Scientist: The target is a DUF2384 domain-containing protein from Zooshikellaceae. Its site combines a stretch near the amino terminus with helices and loops toward the carboxyl end, and we start from a 91-residue helical minibinder.

Target sequence: MTASGRVESGSSKLQFNPAKSLKKSKLIARVIGVDRVKVQTSLLEGLSVKAIADIEKALGIDQKTFLLISGMSKATLSRRKEAGRLTPDESSKVYRFAQLYDLVKAMMLDDDEKARDWLQTPEPLFGGKTPLEYARTEFGAKEVEDLIGRIRHGVFS

Starting binder sequence: GVPQVQAEIRALIAEIQQLIDDNNLPDIARNWFSDFLQELREAFAGVARAAQAYRNEPEYQKLIHKVLEFIKGKLEELLNALRDFIRKMNQ

Modelled complex:
């Protein structure tokens, strides 16, 4: 039959629910944890290669797109999957994408679908590149972060 | 446009606040709704400053308008949730 048993509950609508936090989980926390000291240590030790899957799932991208934006080759990814860990440099890039996603999500009021949509939609302010494509370099990522700051807070950059 | 959406947002904030003020909500519900509303007020205030700062930048105005529409949508959801809660409280 239809999904009628669930639809009438308003499962997609905002409802008062004190048992649930208004705060949404951060991708940074999922990837490396919330403790700042642990962030530094985790990056230096190398993140689990599973962090790549976490990024792909969160951003709604496939592996081909991940390789494109990270600059990682397919061969390198295969070696990292066998080793189980990323290098410190690779881990820093994954962290940068996680941090970027969290900032975009904050701009979109913690709405994952809106955040993913904006990241993958050509943006005139980036010359028609998507924000995700623009963030392939550290310079471009910084510019995306600065734009988010300007939109969220006015003139802070 | 951006001025229209901002006016609509201000009206939504005022209506939600009035409903909170006019109804004797249990403390936990009042705090939940008030905290959510405050979060949206702060988001709006920031974007409103950006709207003024970049008022002569058409591409900024496009992105600002999109973000303001998201804020408006969240306020509409909060208003509906508050109305539903008040209705159930009074049945």
């Amino acid at each position: 039959m239809t999904a009628s048993g669930r639809v009438e509950s308003g499962s997609s609508k905002l409802q008062f629910n004190p048992a649930k936090s208004l705060k949404k989980s951060k991708l940074i926390a999922r990837v490396i944890g919330v403790d700042r000291v642990k962030v530094q240590t985790s990056l230096l030790e190398g993140l689990s290669v599973k962090a790549i899957a976490d990024i792909e799932k969160a951003l709604g991208i496939d592996q081909k797109t991940f390789l494109l934006i990270s600059g990682m080759s397919k061969a390198t990814l295969s070696r990292r999957k066998e080793a189980g860990r990323l290098t410190p440099d690779e881990s820093s890039k994954v962290y940068r994408f996680a941090q970027l996603y969290d900032l975009v999500k904050a701009m979109m009021l913690d709405d994952d679908e809106k955040a993913r949509d904006w990241l993958q939609t050509p943006e005139p302010l980036f010359g028609g590149k998507t924000p995700l494509e623009y963030a392939r370099t550290e310079f471009g990522a910084k510019e995306v972060e600065d734009l988010i700051g300007r939109i969220r807070h006015g003139v802070f950059s | 446009g951006v001025p229209q959406v901002q006016a609509e947002i201000r009206a939504l904030i005022a209506e939600i606040q009035q409903l909170i003020d006019d109804n004797n909500l249990p403390d936990i519900a009042r705090n939940w709704f008030s905290d959510f509303l405050q979060e949206l007020r702060e988001a709006f205030a920031g974007v409103a400053r950006a709207a003024q700062a970049y008022r002569n930048e058409p591409e900024y105005q496009k992105l600002i308008h999109k973000v303001l529409e998201f804020i408006k949508g969240k306020l509409e959801e909060l208003l509906n949730a508050l109305r539903d809660f008040i209705r159930k409280m009074n049945q």

Colleague: All the structures and binding effects we discuss are computational predictions, not laboratory measurements. Binder helices 2 and 3 meet target Leu14 and Phe16, a patch around target Leu109, and a surface running from target Trp118 and Leu125 to Ile151. Each mutant is made from the parent sequence, meaning the best binder so far, and compared with it.

Scientist: After p.Val47Pro, p.Ile71Val and p.Ala81Ile, does the binder bind more or less avidly?

Colleague: Far less avidly, the prediction suggests. Binder residue 81 still meets target Leu14, but the shortened residue 71 only grazes target Leu109. The pose shifts, and binder Ala50 and Tyr60 lose target Ile151. Proline may distort helix 2, though the three effects cannot be separated.

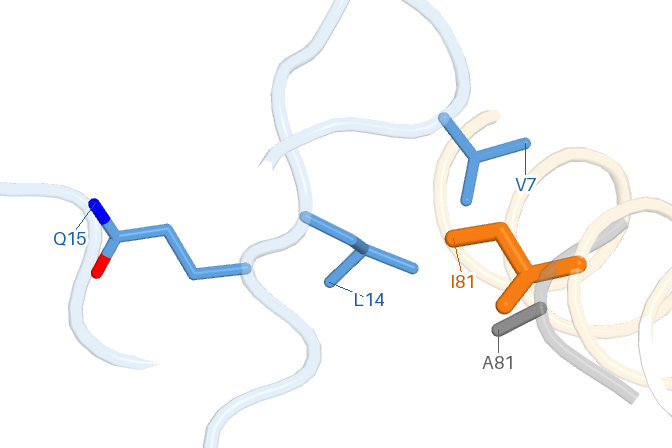
The p.Ala81Ile mutation, with the old side chain gray, the new one orange, and target Val7, Leu14 and Gln15 blue. Only one of the repeated predictions is pictured each time, with dashes for its possible hydrogen bonds; some don't hold up in repeat predictions, and the text doesn't count them.

Scientist: If the parent sequence acquires p.Leu63Phe and p.Leu78Val, which direction would binding move?

Colleague: Sharply downward, by prediction. Binder residue 78 keeps target Leu14, and the ring at 63 adds target Met107 and Leu125 to its partners. However, binder Tyr60, Val67 and Ile71 lose target Ile151, Met107 and Leu109, respectively. The larger ring may gain contacts at its neighbors' expense.

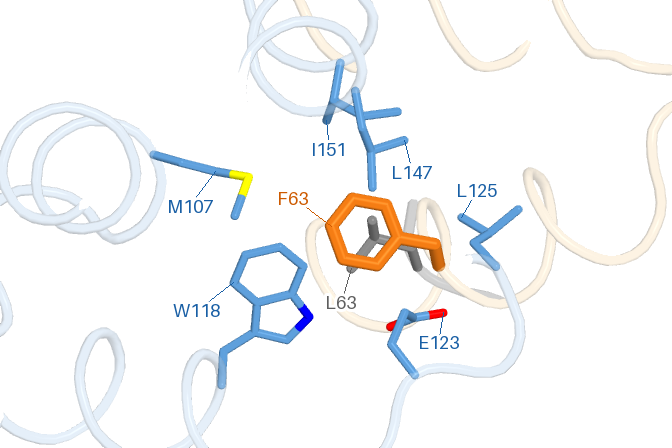
The p.Leu63Phe mutation among target Met107, Trp118, Leu125, Leu147 and Ile151.

Scientist: Does the mutant with p.Gly46Trp and p.Ala50Ser enhance binding?

Colleague: No, it greatly reduces predicted binding. In the parent sequence, binder Gly46 skims target residues 151 to 154, and binder Ala50 rests on target Ile151. The mutant cannot be placed reliably, so crowding at this close approach is only an inference.

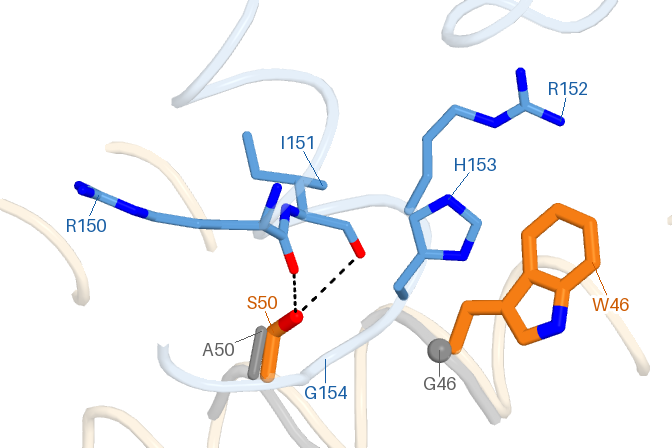
The p.Gly46Trp and p.Ala50Ser mutations beside target Arg150 through Gly154.

Scientist: With p.Ile28Asp and p.Phe36Gln, is binding more or less avid?

Colleague: More avid, as modelled, so this becomes the parent sequence. Binder residue 28 trades target Pro18 for Phe16, while residue 36 gives up target Leu14 and Leu22 and just brushes Ser21. Binder Trp32 gains target Gln15, and binder Glu39 no longer sits close to target Asp110. Relief of that like-charge repulsion may help.

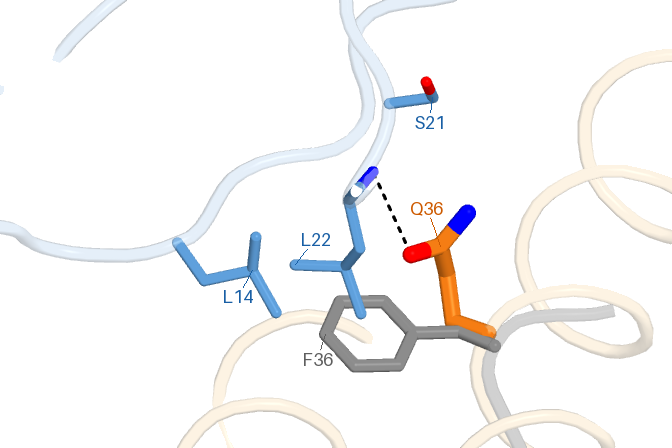
The p.Phe36Gln mutation with target Leu14, Ser21 and Leu22.

Scientist: Suppose we add p.Arg49His and p.Tyr54Gln. Which way would binding go?

Colleague: Downward, the prediction says. Binder Arg49 hydrogen-bonds to the backbone of target His153, which the shorter histidine hardly reaches. Binder Gln54 gains hydrogen bonds to target Arg150, but binder Leu63 and Ile64 lose target Trp118 and Ile151. The new polar contacts apparently do not repay those losses.

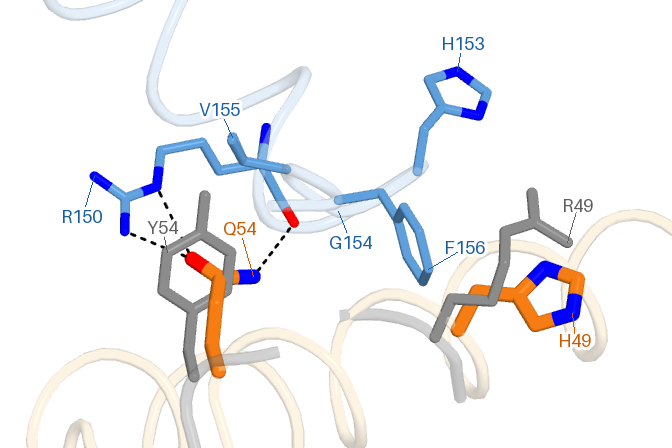
The p.Arg49His and p.Tyr54Gln mutations near target Arg150, His153 and Phe156.

Scientist: Does combining p.Trp32Asn, p.Gln36Phe and p.Ala50Asn enhance binding?

Colleague: No, computed binding falls steeply, with no trustworthy pose. In the parent sequence, binder Trp32 spreads across target Leu14 through Asn17, a surface asparagine is probably too small to cover. Binder Asn50 also puts a polar group where alanine meets target Ile151. Either could matter, and position 36 returns to its starting residue.

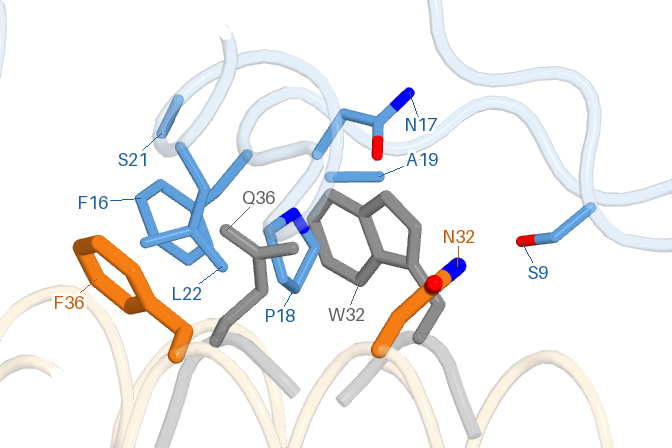
The p.Trp32Asn and p.Gln36Phe mutations with target Phe16, Asn17, Ser21 and Leu22.

Scientist: After p.Ile13Met, p.Glu59Asp and p.Phe85Tyr, does it bind more or less avidly?

Colleague: More avidly, by prediction, and all three carry forward. Binder residue 13, in helix 1, has no steady target contact before or after. Binder residue 59 still lies against target Pro124 and Leu125, and residue 85 against target Phe16. The contacts do not explain the gain.

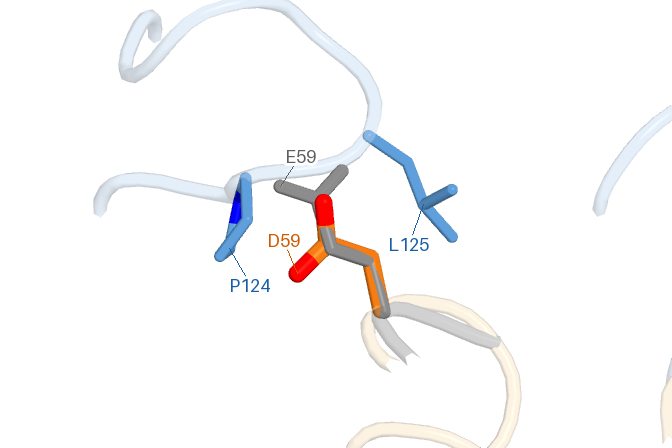
The p.Glu59Asp mutation beside target Pro124 and Leu125.

Scientist: Where would binding move with p.Trp32Tyr, p.Asp84Tyr and p.Tyr85Phe?

Colleague: Downward, as modelled. Binder Tyr32 touches target Phe16, Lys20 and Ser21, but lacks tryptophan's hydrogen bonds to target Ser21 and the Asn17 backbone. Binder Tyr84 finds no steady partner. The pose shifts, and target Leu14 gains binder Phe85 while losing binder Leu78 and Ala81. An aromatic ring alone may not replace tryptophan.

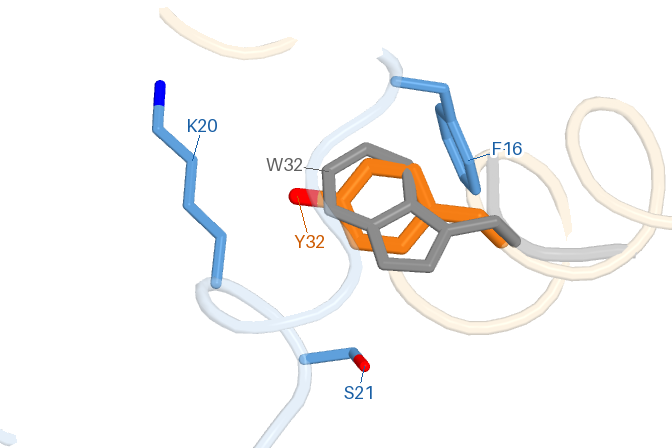
The p.Trp32Tyr mutation with target Phe16, Lys20 and Ser21, the old binder laid onto the new pose.

Scientist: Does the mutant carrying p.Ala29Phe, p.Ala50Ile and p.Leu63Val enhance binding?

Colleague: No, predicted binding is far weaker. Binder residue 29 keeps target Phe16, but residue 50 leaves target Ile151 for Arg150, Gly154 and Phe156. Binder residue 63 exchanges target Trp118, Leu147 and Ile151 for Glu123 and Leu125. In the shifted pose, binder Tyr60 and Ile64 also lose target Ile151, suggesting that this hydrophobic cluster needs closely matched side chains.

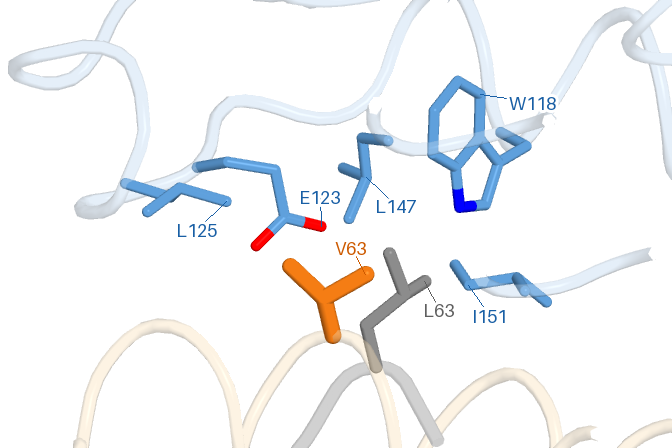
The p.Leu63Val mutation among target Trp118, Glu123, Leu125, Leu147 and Ile151.

Scientist: Is binding more or less avid after p.Gln36Glu, p.Ala50Arg and p.Val67Ile?

Colleague: Much less avid, by computation, and no reliable pose emerges. Binder Ala50 and Val67 both touch target Ile151 in the parent sequence. Enlarging both, and giving one a charge, plausibly spoils that nonpolar fit, though the new acid at binder position 36 may contribute.

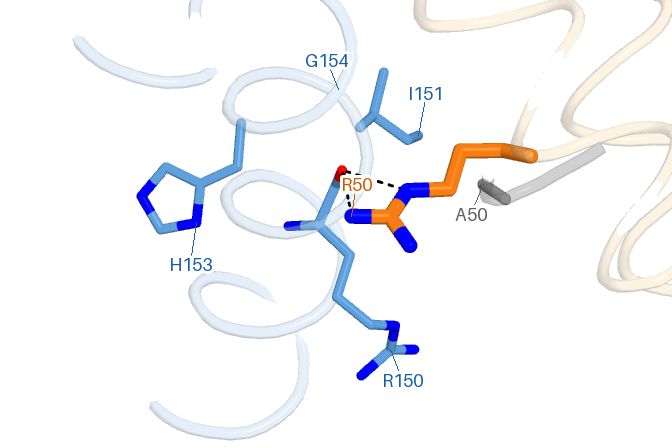
The p.Ala50Arg mutation near target Arg150, Ile151, His153 and Gly154.

Scientist: If the parent sequence acquires only p.Phe33Ser, which way would binding move?

Colleague: Probably nowhere; the prediction stays about flat, and the mutation is not kept. Binder residue 33 loses target Phe16, while binder Ala81 picks it up, perhaps compensating. Binder Leu78 and Ala81 also lose target Leu14 without evident cost.

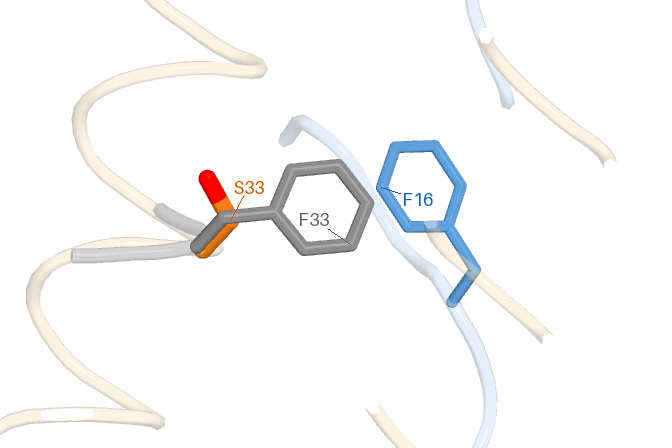
The p.Phe33Ser mutation with target Phe16.

Scientist: Do p.Ala53Val and p.Leu78Ile enhance binding?

Colleague: No, predicted binding is essentially unaltered, so the parent sequence stands. Binder residue 53 goes from grazing target Gly154 to resting on Phe156, and residue 78 keeps target Leu14. These modest nonpolar changes seem tolerated together.

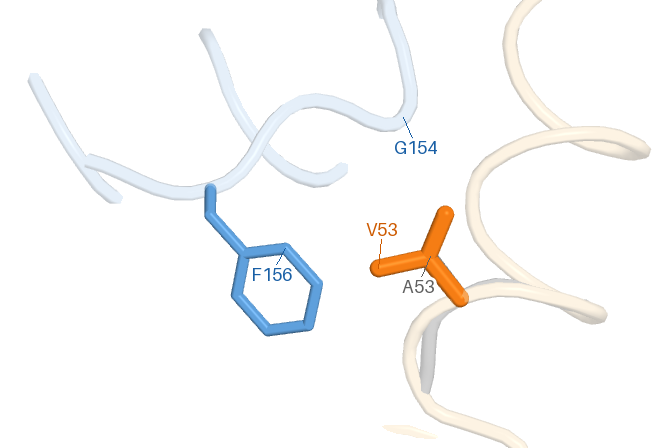
The p.Ala53Val mutation beside target Gly154 and Phe156.

Scientist: After p.Ala50Ile and p.Glu77Ile, does it bind more or less avidly?

Colleague: Far less avidly, the model suggests. Binder Ala50 and Glu77 originally meet target Ile151 and Leu14, respectively, and the mutant has no dependable pose. Every mutant replacing Ala50 fares much worse, which suggests limited room there, although each carries other mutations too.

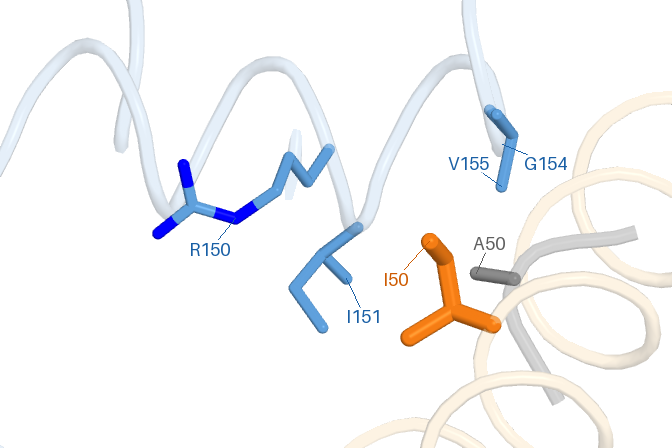
The p.Ala50Ile mutation with target Arg150, Ile151, Gly154 and Val155.

Scientist: In which direction would p.Ala11Arg move binding?

Colleague: Neither, really; computed binding is about level, and the mutation is left behind. This position in binder helix 1 makes no steady target contact with either side chain. Binder Tyr60 loses its packing against target Arg150, apparently harmlessly.

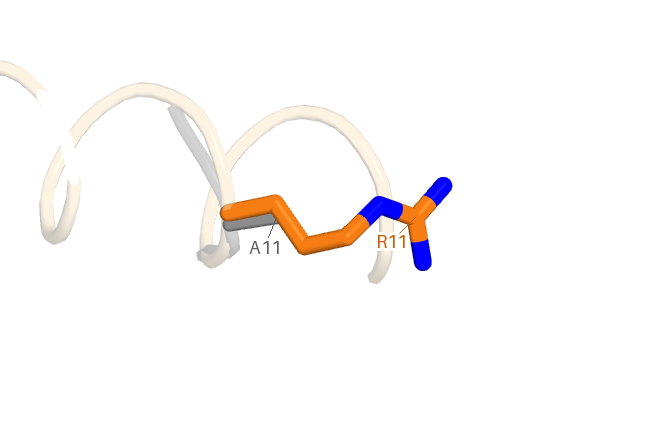
The p.Ala11Arg mutation, with no target residue close enough to draw.

Scientist: Does the p.Phe70Val mutant enhance binding?

Colleague: Yes, it enhances predicted binding and becomes the parent sequence. In binder helix 3, valine keeps the ring's partners, target Met108 and Lys114, and adds Leu109. Binder Val67 gains target Met108, though binder Tyr60 loses packing against target Arg150. This lone mutation earns the credit, perhaps because a compact side chain lets the helix settle more snugly.

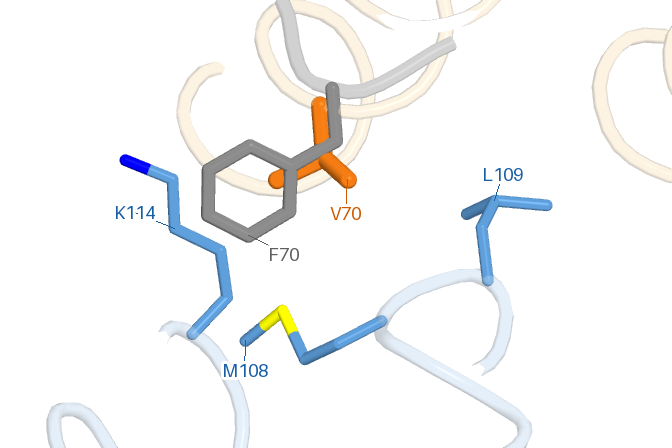
The p.Phe70Val mutation beside target Met108, Leu109 and Lys114.

Scientist: With p.Ala53Glu, p.Tyr54Val and p.Lys74Trp, is binding more or less avid?

Colleague: Less avid, by prediction. Binder residue 74 trades its salt bridge with target Asp111 for contact with target Leu22 and a hydrogen bond to the Leu109 backbone. Binder residues 53 and 54 still touch target Phe156, but 54 loses target Arg150 and its hydrogen bond to the Val155 backbone. The pose shifts, costing binder Asp28 and Trp32 contacts too. The lost polar links may help hold the binder in register.

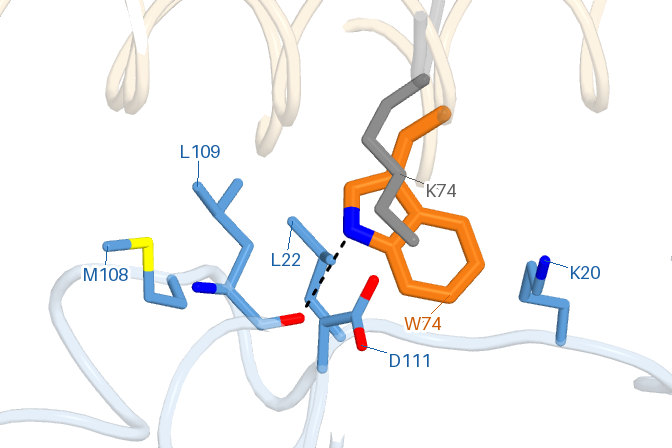
The p.Lys74Trp mutation among target Lys20, Leu22, Met108, Leu109 and Asp111.

Scientist: Which design is best overall?

Colleague: The one carrying p.Ile13Met, p.Ile28Asp, p.Phe36Gln, p.Glu59Asp, p.Phe70Val and p.Phe85Tyr. It is predicted to bind far better than the starting binder, with a confidently modelled interface.

Its sequence is: GVPQVQAEIRALMAEIQQLIDDNNLPDDARNWFSDQLQELREAFAGVARAAQAYRNEPDYQKLIHKVLEVIKGKLEELLNALRDYIRKMNQ

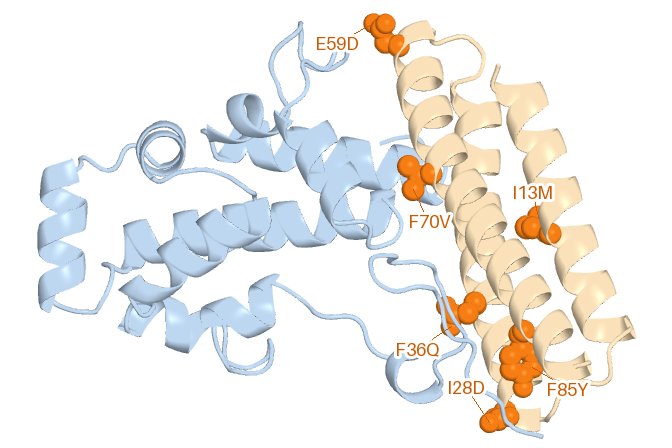
The final complex, with the target pale blue, the binder pale orange, and side chains that differ from the start as orange spheres.

Scientist: So what does this target want from a binder?

Colleague: The predictions favor closely fitted nonpolar side chains around target Ile151: a small Ala50 on the binder, with aliphatic Leu63, Ile64 and Val67. Against target Met108 and Leu109, they prefer valine to phenylalanine at binder position 70. They also favor binder Trp32 across target Leu14 through Asn17, while binder Phe33 looks dispensable and the polar pair Asp28 and Gln36 outperforms its hydrophobic predecessors.

The favored design keeps polar links from binder Arg49 and Tyr54 to the target backbone, from binder Tyr60 to target Arg150, and from binder Lys74 to target Asp111. The predictions discourage enlarging binder residue 50, resizing 63, replacing Trp32, or putting tryptophan at 46 or proline at 47, though these warnings all rest on combined mutations.